Scientist: The target is the CRISPR-associated endoribonuclease Cas2 from Streptomyces: MPYTYLVAYDIPDDDRRSDISDLLAAHGARVQYSVFEVTLPTKKDVQRLRGTLRRRMDRDEDQIRLYPLPAPVLNELVILGNRRLEERADYWIL

The starting nanobody, numbered sequentially like the target, is: QVQLVESGGGSVQAGGSLRLSCAASGVISSINWMGWFRQAPGKQREFVAAINVRSGITYYADSVKGRFTITRDNAKNTMYLQMDSLKPEDTAVYYCNAYDRSLGLSAKDYWGQGTQVTVSS

The two are predicted to dock like this:
């Protein structure tokens, strides 16, 4: 799959934040509290995700950052610490 | 390691149907995506369809939308591509693909050996 992004957000509203986190989780995995890695098979799919995010966020209250992670960058990834994020999201935040 | 075995390829007349299968085995717990790519002679390998293993969300190339359907049987670790309304342009070698992106590890693609699909006019 050619298109991986790190998606970080700051969304004060609980309902919008839950909606956006569920959307991102459908395309990837949570890697930090408000950060996901998503992978999409085509550039058009990336454009569709960006459009959906834009429609669901509040332009004035929210911010979402999408950082492309091409293969050379992913291959240099360093993770420090032994804490593992659980693959089942229901353990993260209640 | 992940092994992918395709089956179901063959020859059909235009307008016909085929169903491809891809069985995954080995260490598959960290697979994010499974999908199909195809390569016609003299062309680059192109994306056909994919499914997110956890969420079940599906993706299709525009050229196959509405004609192809990707599904996955989680119990059998097998992915299927139902190909309906086949056209001569669908003639290609179809490759099963699995994408493993483990946190803290390099991304890794796994590929099957390919199965020939031939659609005659």
């Amino acid at each position: 799959m050619p298109y991986t992004y790190l998606v970080a957000y700051d969304i004060p509203d609980d309902d919008r934040r839950s909606d956006i986190s569920d959307l991102l989780a459908a395309h990837g995995a949570r890697v930090q509290y408000s950060v996901f890695e998503v992978t999409l098979p085509t550039k058009k799919d990336v454009q569709r995700l960006r459009g959906t995010l834009r429609r669901r966020m509040d332009r004035d209250e929210d911010q979402i950052r999408l950082y492309p992670l091409p293969a050379p960058v992913l291959n240099e990834l360093v993770i420090l610490g032994n804490r593992r994020l659980e693959e089942r999201a229901d353990y993260w935040i209640l | 390691q992940v092994q992918l075995v395709e089956s179901g390829g063959g020859s059909v007349q235009a307008g016909g149907s085929l169903r491809l299968s891809c069985a995954a085995s080995g260490v598959i717990s960290s697979i994010n995506w499974m999908g199909w790519f195809r390569q016609a002679p003299g062309k680059q390998r192109e994306f056909v369809a994919a499914i997110n293993v956890r969420s079940g969300i599906t993706y299709y190339a525009d050229s196959v939308k509405g004609r192809f359907t990707i599904t996955r049987d989680n119990a059998k670790n097998t992915m299927y591509l139902q190909m309906d309304s086949l056209k001569p342009e669908d003639t290609a070698v179809y490759y099963c693909n699995a994408y493993d992106r483990s946190l803290g590890l390099s991304a890794k693609d796994y590929w099957g050996q390919g199965t020939q699909v031939t659609v005659s006019s």

Colleague: The structures here are modeled, so every effect on binding is a prediction rather than a measurement.

Scientist: What does Ser55Glu do in the nanobody's CDR2?

Colleague: It ranks worse than the starting design. Neither can be placed reliably on the target, so there are no contacts to explain the difference. The starting design remains the parent, the best so far and the one to be mutated.

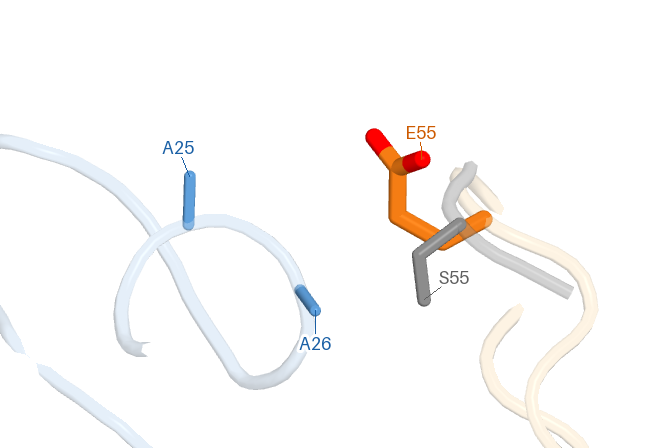
Ser55Glu is shown with target Ala25 and Ala26, with the old side chain in gray, the new one in orange and target residues in blue. Only one of the repeated predictions is pictured each time, with dashes for its possible hydrogen bonds; some don't hold up in repeat predictions, and the text doesn't count them.

Scientist: What about Ala50Met and Arg54Ser in CDR2, with Tyr99Ser in CDR3?

Colleague: That design underperforms the parent in silico. Its placement is also uncertain, and the effects of the three mutations can't be separated. None is kept.

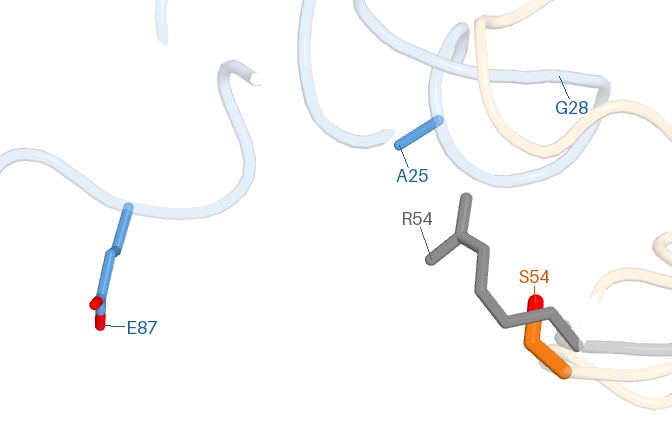
Arg54Ser is shown with target Ala25, Gly28 and Glu87.

Scientist: And Leu105Gly in CDR3?

Colleague: It scores above the parent and takes its place. The nanobody now settles into a credible position, with Gly105 just grazing target Leu74. So faint a contact hardly explains the gain. Removing the side chain may relieve crowding, or glycine may let the loop bend in a way leucine resists.

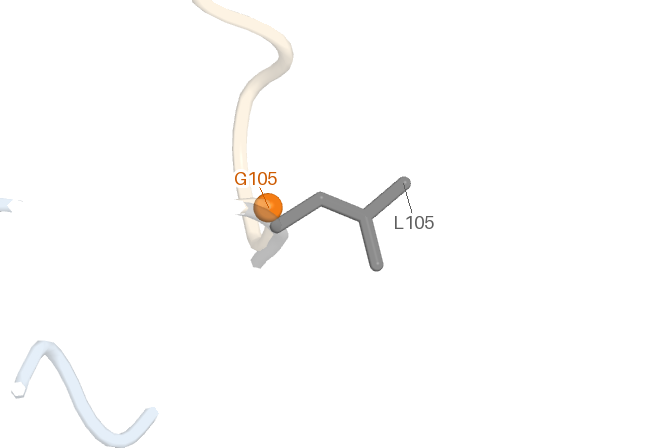
Leu105Gly is shown, with no target residue near enough to draw.

Scientist: What happens with Gly105Phe at the same position?

Colleague: It is expected to reduce affinity. The light touch on target Leu74 gives way to a complex with no dependable arrangement. Both leucine and phenylalanine trail glycine, which suggests that this part of the loop needs smallness or flexibility more than hydrophobic surface. Gly105 stays.

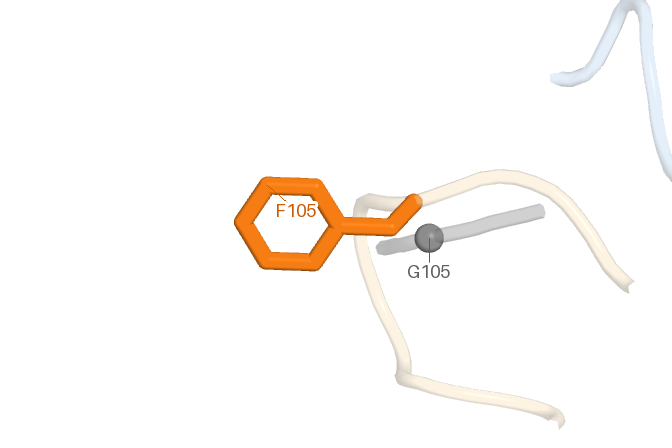
Gly105Phe is shown, with no target residue close enough to include.

Scientist: How does Ile28Thr in CDR1 fare alongside Asp100Ser and Leu103Pro in CDR3?

Colleague: The design ranks about level with the parent, which is retained. Binder positions 28 and 100 make no lasting target contact before or after. Leu103 rests against target Val31, whereas Pro103 only brushes target Ile79. Meanwhile, binder Arg54 gains a hydrogen bond to the backbone of target Ala25, which may offset the lost packing.

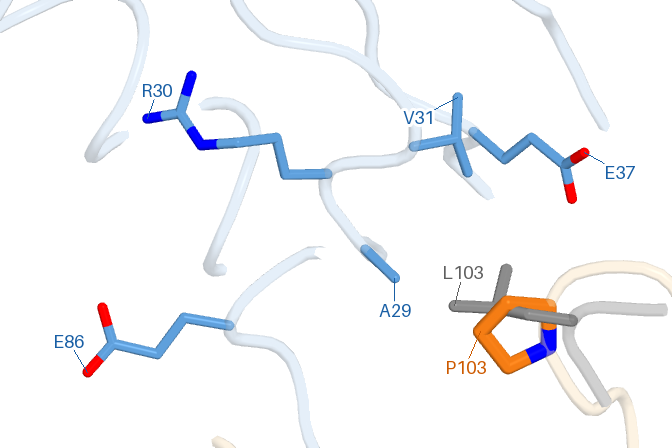
Leu103Pro is shown with target Ala29, Arg30, Val31, Glu37 and Glu86.

Scientist: What does Asp109Glu in CDR3 do?

Colleague: It outperforms the parent in silico and is carried forward. Asp109 skims target Pro2, while Glu109 lightly reaches both Met1 and Pro2. Glutamate keeps the negative charge and adds a methylene, so extra reach toward the target's N-terminus may help, although these contacts are thin evidence.

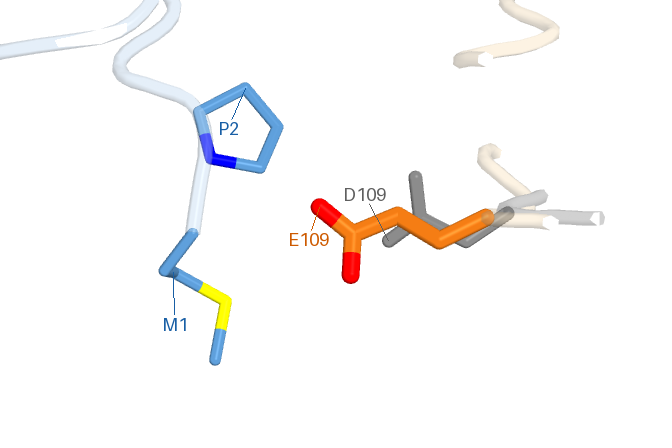
Asp109Glu is shown with target Met1 and Pro2.

Scientist: Suppose Ile28Thr and Asp100Ser come with Lys108Ser in CDR3?

Colleague: Predicted affinity is essentially unchanged, and the parent stays. None of these positions engages the target steadily with either side chain. That fits the outcome, even though the design sheds both a negative and a positive charge.

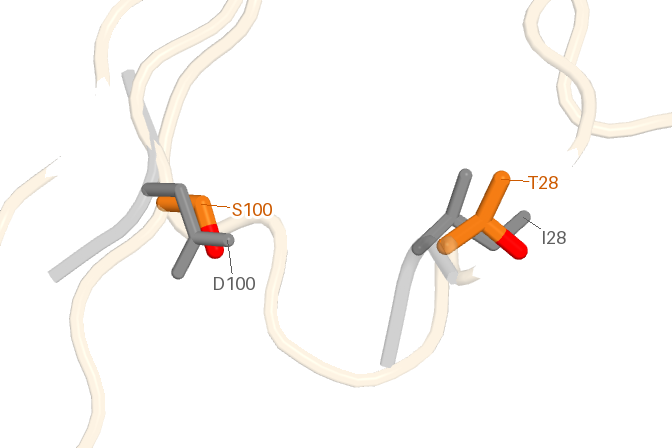
Ile28Thr and Asp100Ser are shown, with no target residue near enough to draw.

Scientist: What about Trp33Ile in CDR1?

Colleague: It ranks better and becomes the parent. Tryptophan lies against target Pro2 and Pro41, and isoleucine keeps only the Pro41 contact. But packing appears elsewhere: binder Tyr99 and Glu109 meet target Met1, and binder Leu103 meets target Glu37. Plausibly the smaller side chain preserves a nonpolar contact with the proline ring while giving CDR3 room to settle.

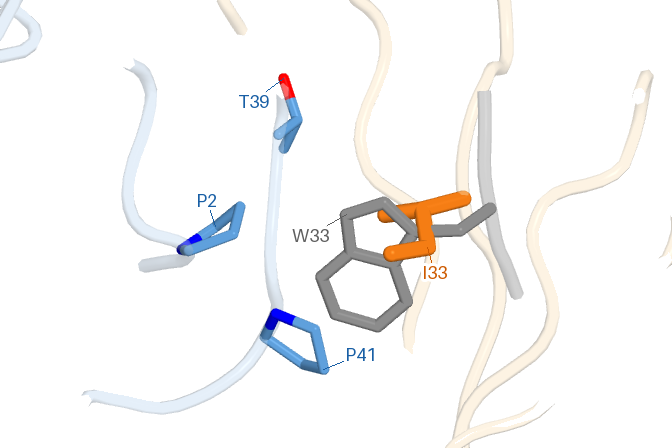
Trp33Ile is shown with target Pro2, Thr39 and Pro41.

Scientist: How do Arg54Phe, Ser55Glu and Ile57Val behave together in CDR2?

Colleague: They are expected to enhance affinity, and all three are kept. Arg54 hydrogen-bonds to the backbone of target Gly28, whereas Phe54 lies across target His27, Gly28 and Ala29, where small residues may leave room for a flat ring. Binder positions 55 and 57 stay against target Ala26.

The nanobody also shifts. Its Asn52 gains a hydrogen bond to the backbone of target Ala26, its Tyr99 gains one to target Thr4, and its Arg72 meets target Trp92, while its Leu103 leaves target Glu37. No single mutation can take the credit. Ser55Glu ranks worse alone in the starting design, so it may be a passenger here or depend on its new surroundings.

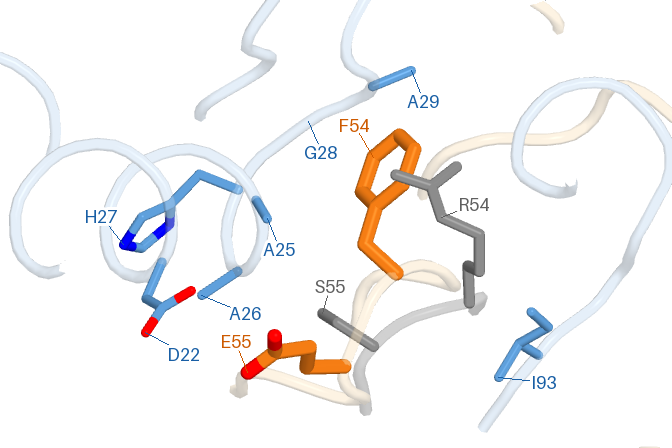
Arg54Phe and Ser55Glu are shown with target Asp22, Ala25, Ala26, His27, Gly28, Ala29 and Ile93.

Scientist: And Asn32Val in CDR1 with Asp100Thr in CDR3?

Colleague: The pair scores above the parent and is carried forward. Asn32 only grazes target Thr39, while Val32 packs against it, perhaps because valine suits threonine's methyl group. Binder position 100 still has no stable partner. The nanobody shifts again, and its Arg72 loses contact with target Trp92. The new packing is a tempting explanation, but neither mutation is tested alone.

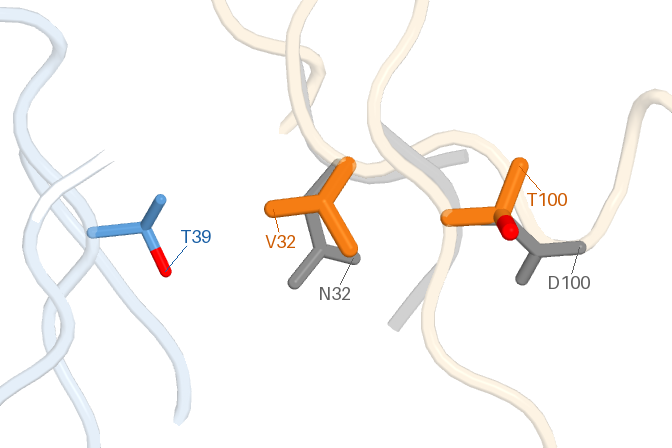
Asn32Val and Asp100Thr are shown with target Thr39.

Scientist: What comes of Ile33Val in CDR1, with Tyr99Glu and Ser106Asp in CDR3?

Colleague: That design ranks far worse and is dropped. It no longer has a reliable position on the target. In the parent, Ile33 sits against target Pro41, Ser106 brushes target Leu74 and Asn75, and Tyr99 packs against target Met1, Pro2 and Thr39 while hydrogen-bonding to Thr4. Replacing that well-connected ring with a carboxylate is a likely cause, though the shorter valine or the second added charge could contribute.

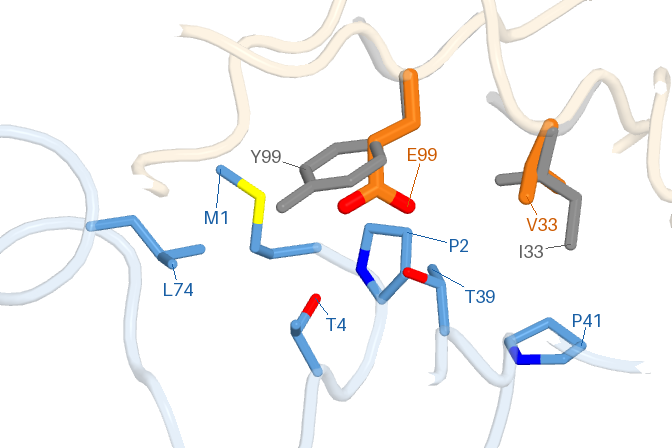
Tyr99Glu and Ile33Val are laid onto the parent's pose, with target Met1, Pro2, Thr4, Thr39, Pro41 and Leu74.

Scientist: How about Val32Tyr in CDR1?

Colleague: It scores about the same as the parent, so Val32 stays. Tyrosine makes only glancing contact with target Thr39, and binder Ile33 moves its packing from target Pro41 to Thr39. The neighbor may be compensating, and close packing from position 32 itself appears dispensable.

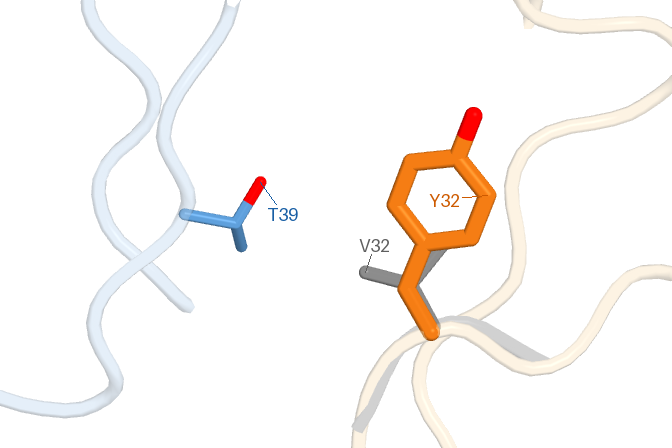
Val32Tyr is shown with target Thr39.

Scientist: What does Ala107Val do in CDR3?

Colleague: It ties with the parent in silico and isn't adopted. Both residues rest on target Leu74 and hydrogen-bond through their own backbone to target Asn75. Valine also reaches target Ala71, but binder Glu109 loses its hydrogen bond to the backbone of target Met1 and its packing against Pro2. The gain and losses may cancel.

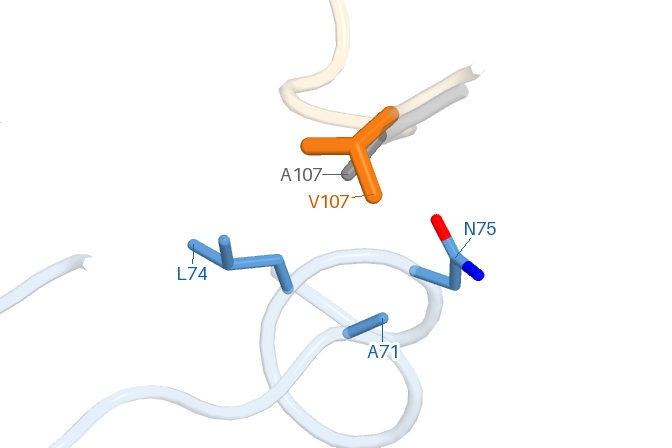
Ala107Val is shown with target Ala71, Leu74 and Asn75.

Scientist: And Gly104Ser in the same loop?

Colleague: The ranking hardly moves, and Gly104 stays. Glycine skims target Leu74 and Leu77, while serine skims target Leu77 and Ile79. One marginal contact replaces another, and the hydroxyl finds no hydrogen bond to the target.

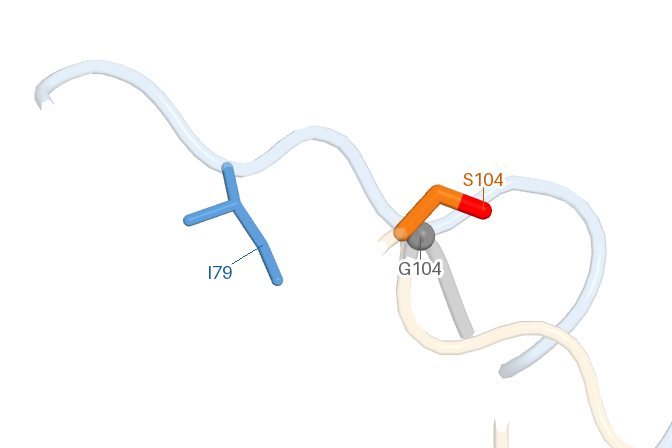
Gly104Ser is shown with target Ile79.

Scientist: What if Ile33Trp, Val57Ile and Gly105Leu restore a starting residue in each CDR?

Colleague: The design scores far below the parent and is discarded. Yet each larger side chain adds packing: Trp33 reaches target Pro2 as well as Pro41, Ile57 reaches target His27 as well as Ala26, and Leu105 presses on target Leu77, which glycine only brushes.

The cost appears elsewhere. Binder Tyr99 and Glu109 both lose their packing against target Met1, and Glu109 loses its hydrogen bond there too. Added bulk may keep CDR3 off the target's N-terminus. That agrees with the single mutations at 33 and 105, although each one's share here is unknown.

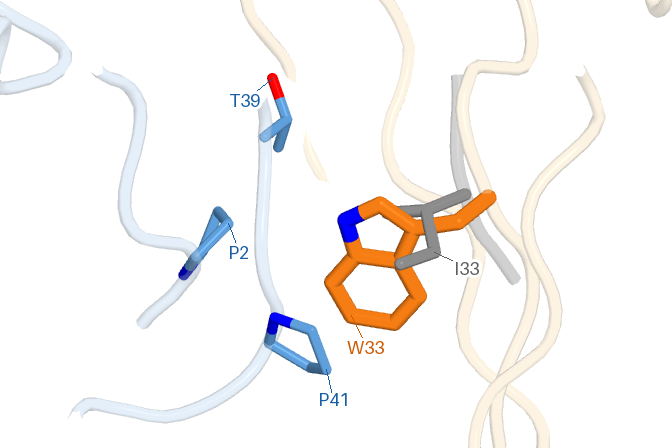
Ile33Trp is shown with target Pro2, Thr39 and Pro41.

Scientist: How does Phe54Ser in CDR2 fare with Arg101Ile and Ala107Thr in CDR3?

Colleague: The combination is expected to reduce affinity sharply, so the parent stands. Phe54's packing across target His27, Gly28 and Ala29 dwindles to serine's faint touches on Ala25, Ala26 and Gly28. Ile101 keeps arginine's contact with target Leu74 but cannot form its salt bridge to target Glu37. Thr107 retains alanine's contacts and adds a hydrogen bond to target Asn75.

Binder Tyr99 also loses its hydrogen bond to target Thr4, and binder Glu109 its packing against target Pro2. Losing the ring and the salt bridge probably outweighs the new bond, but their effects aren't separated.

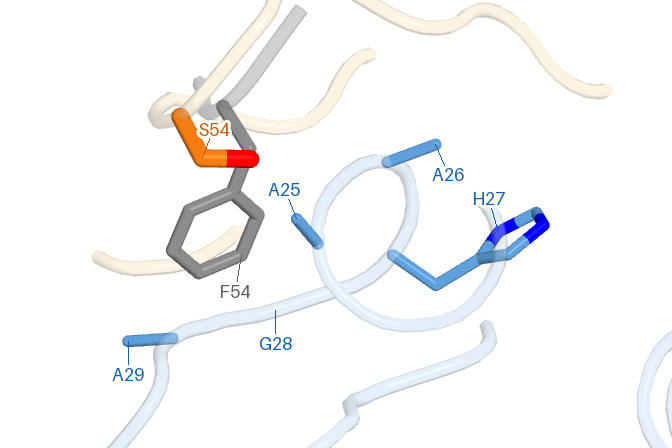
Phe54Ser is shown with target Ala25, Ala26, His27, Gly28 and Ala29.

Scientist: What about Ile33Asp in CDR1, with Glu55Ser and Val57Ile in CDR2?

Colleague: It underperforms by a wide margin in silico and isn't kept. The parent has Ile33 against target Pro41, and Glu55 and Val57 against target Ala26, whereas this design can't be placed with confidence. Burying aspartate's charge against a nonpolar proline ring is the likeliest problem, since Ser55 and Ile57 both occur in earlier designs that do find a position. Still, those two may contribute.

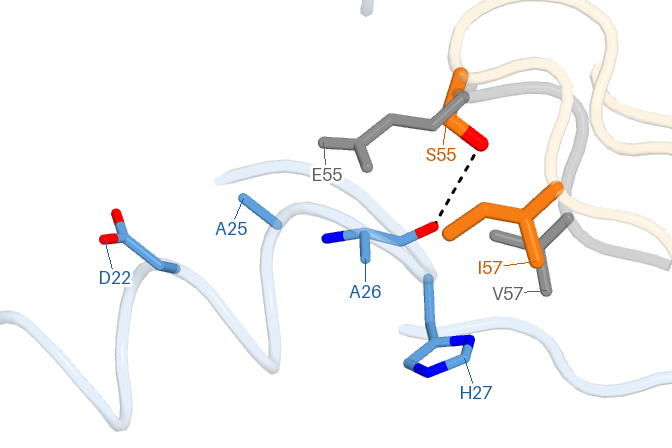
Glu55Ser and Val57Ile are shown with target Asp22, Ala25, Ala26 and His27.

Scientist: Which design is best overall?

Colleague: The one carrying Asn32Val, Trp33Ile, Arg54Phe, Ser55Glu, Ile57Val, Asp100Thr, Leu105Gly and Asp109Glu. It ranks far better than the start, and its interface is predicted with confidence.

Its sequence is: QVQLVESGGGSVQAGGSLRLSCAASGVISSIVIMGWFRQAPGKQREFVAAINVFEGVTYYADSVKGRFTITRDNAKNTMYLQMDSLKPEDTAVYYCNAYTRSLGGSAKEYWGQGTQVTVSS

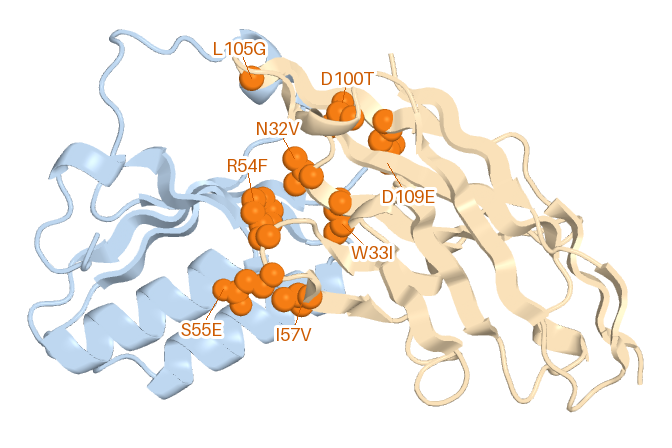
The whole final complex is shown with the target in pale blue, the binder in pale orange and the side chains that differ from the start as orange spheres.

Scientist: So what does this target want from a binder?

Colleague: Around target Thr39 and Pro41, the predictions favor nonpolar packing, with a medium-sized side chain such as isoleucine at binder position 33 and more latitude at 32. Along target Ala26 to Ala29, they favor a CDR2 combining aromatic Phe54 with Glu55 and Val57, while Asn52 bonds to the target backbone.

In CDR3, they favor Tyr99, whose ring packs and whose hydroxyl can hydrogen-bond, and the long Glu109, both at the target's N-terminus. Positively charged Arg101 pairs with target Glu37, Ala107 holds target Leu74 and Asn75, and glycine is preferred at binder position 105.

Other modeled contacts come from residues never mutated, so their importance is untested. Binder Phe47 covers target Pro41 and Thr42. Binder Tyr59 hydrogen-bonds to target His27 and nestles among His27, Leu40, Pro41 and Asp45. Binder Asp62 forms salt bridges with target Lys44 and Arg48, though binder Lys65 puts a like charge near that arginine.

The predictions disfavor tryptophan at binder position 33 and bulky residues at 105. With less certainty, because the mutations come in groups, they also disfavor acids at 33 or 99 and losing the ring at 54 or the charge at 101. Added local packing brings no predicted benefit in the designs that loosen CDR3's hold on the target's N-terminus.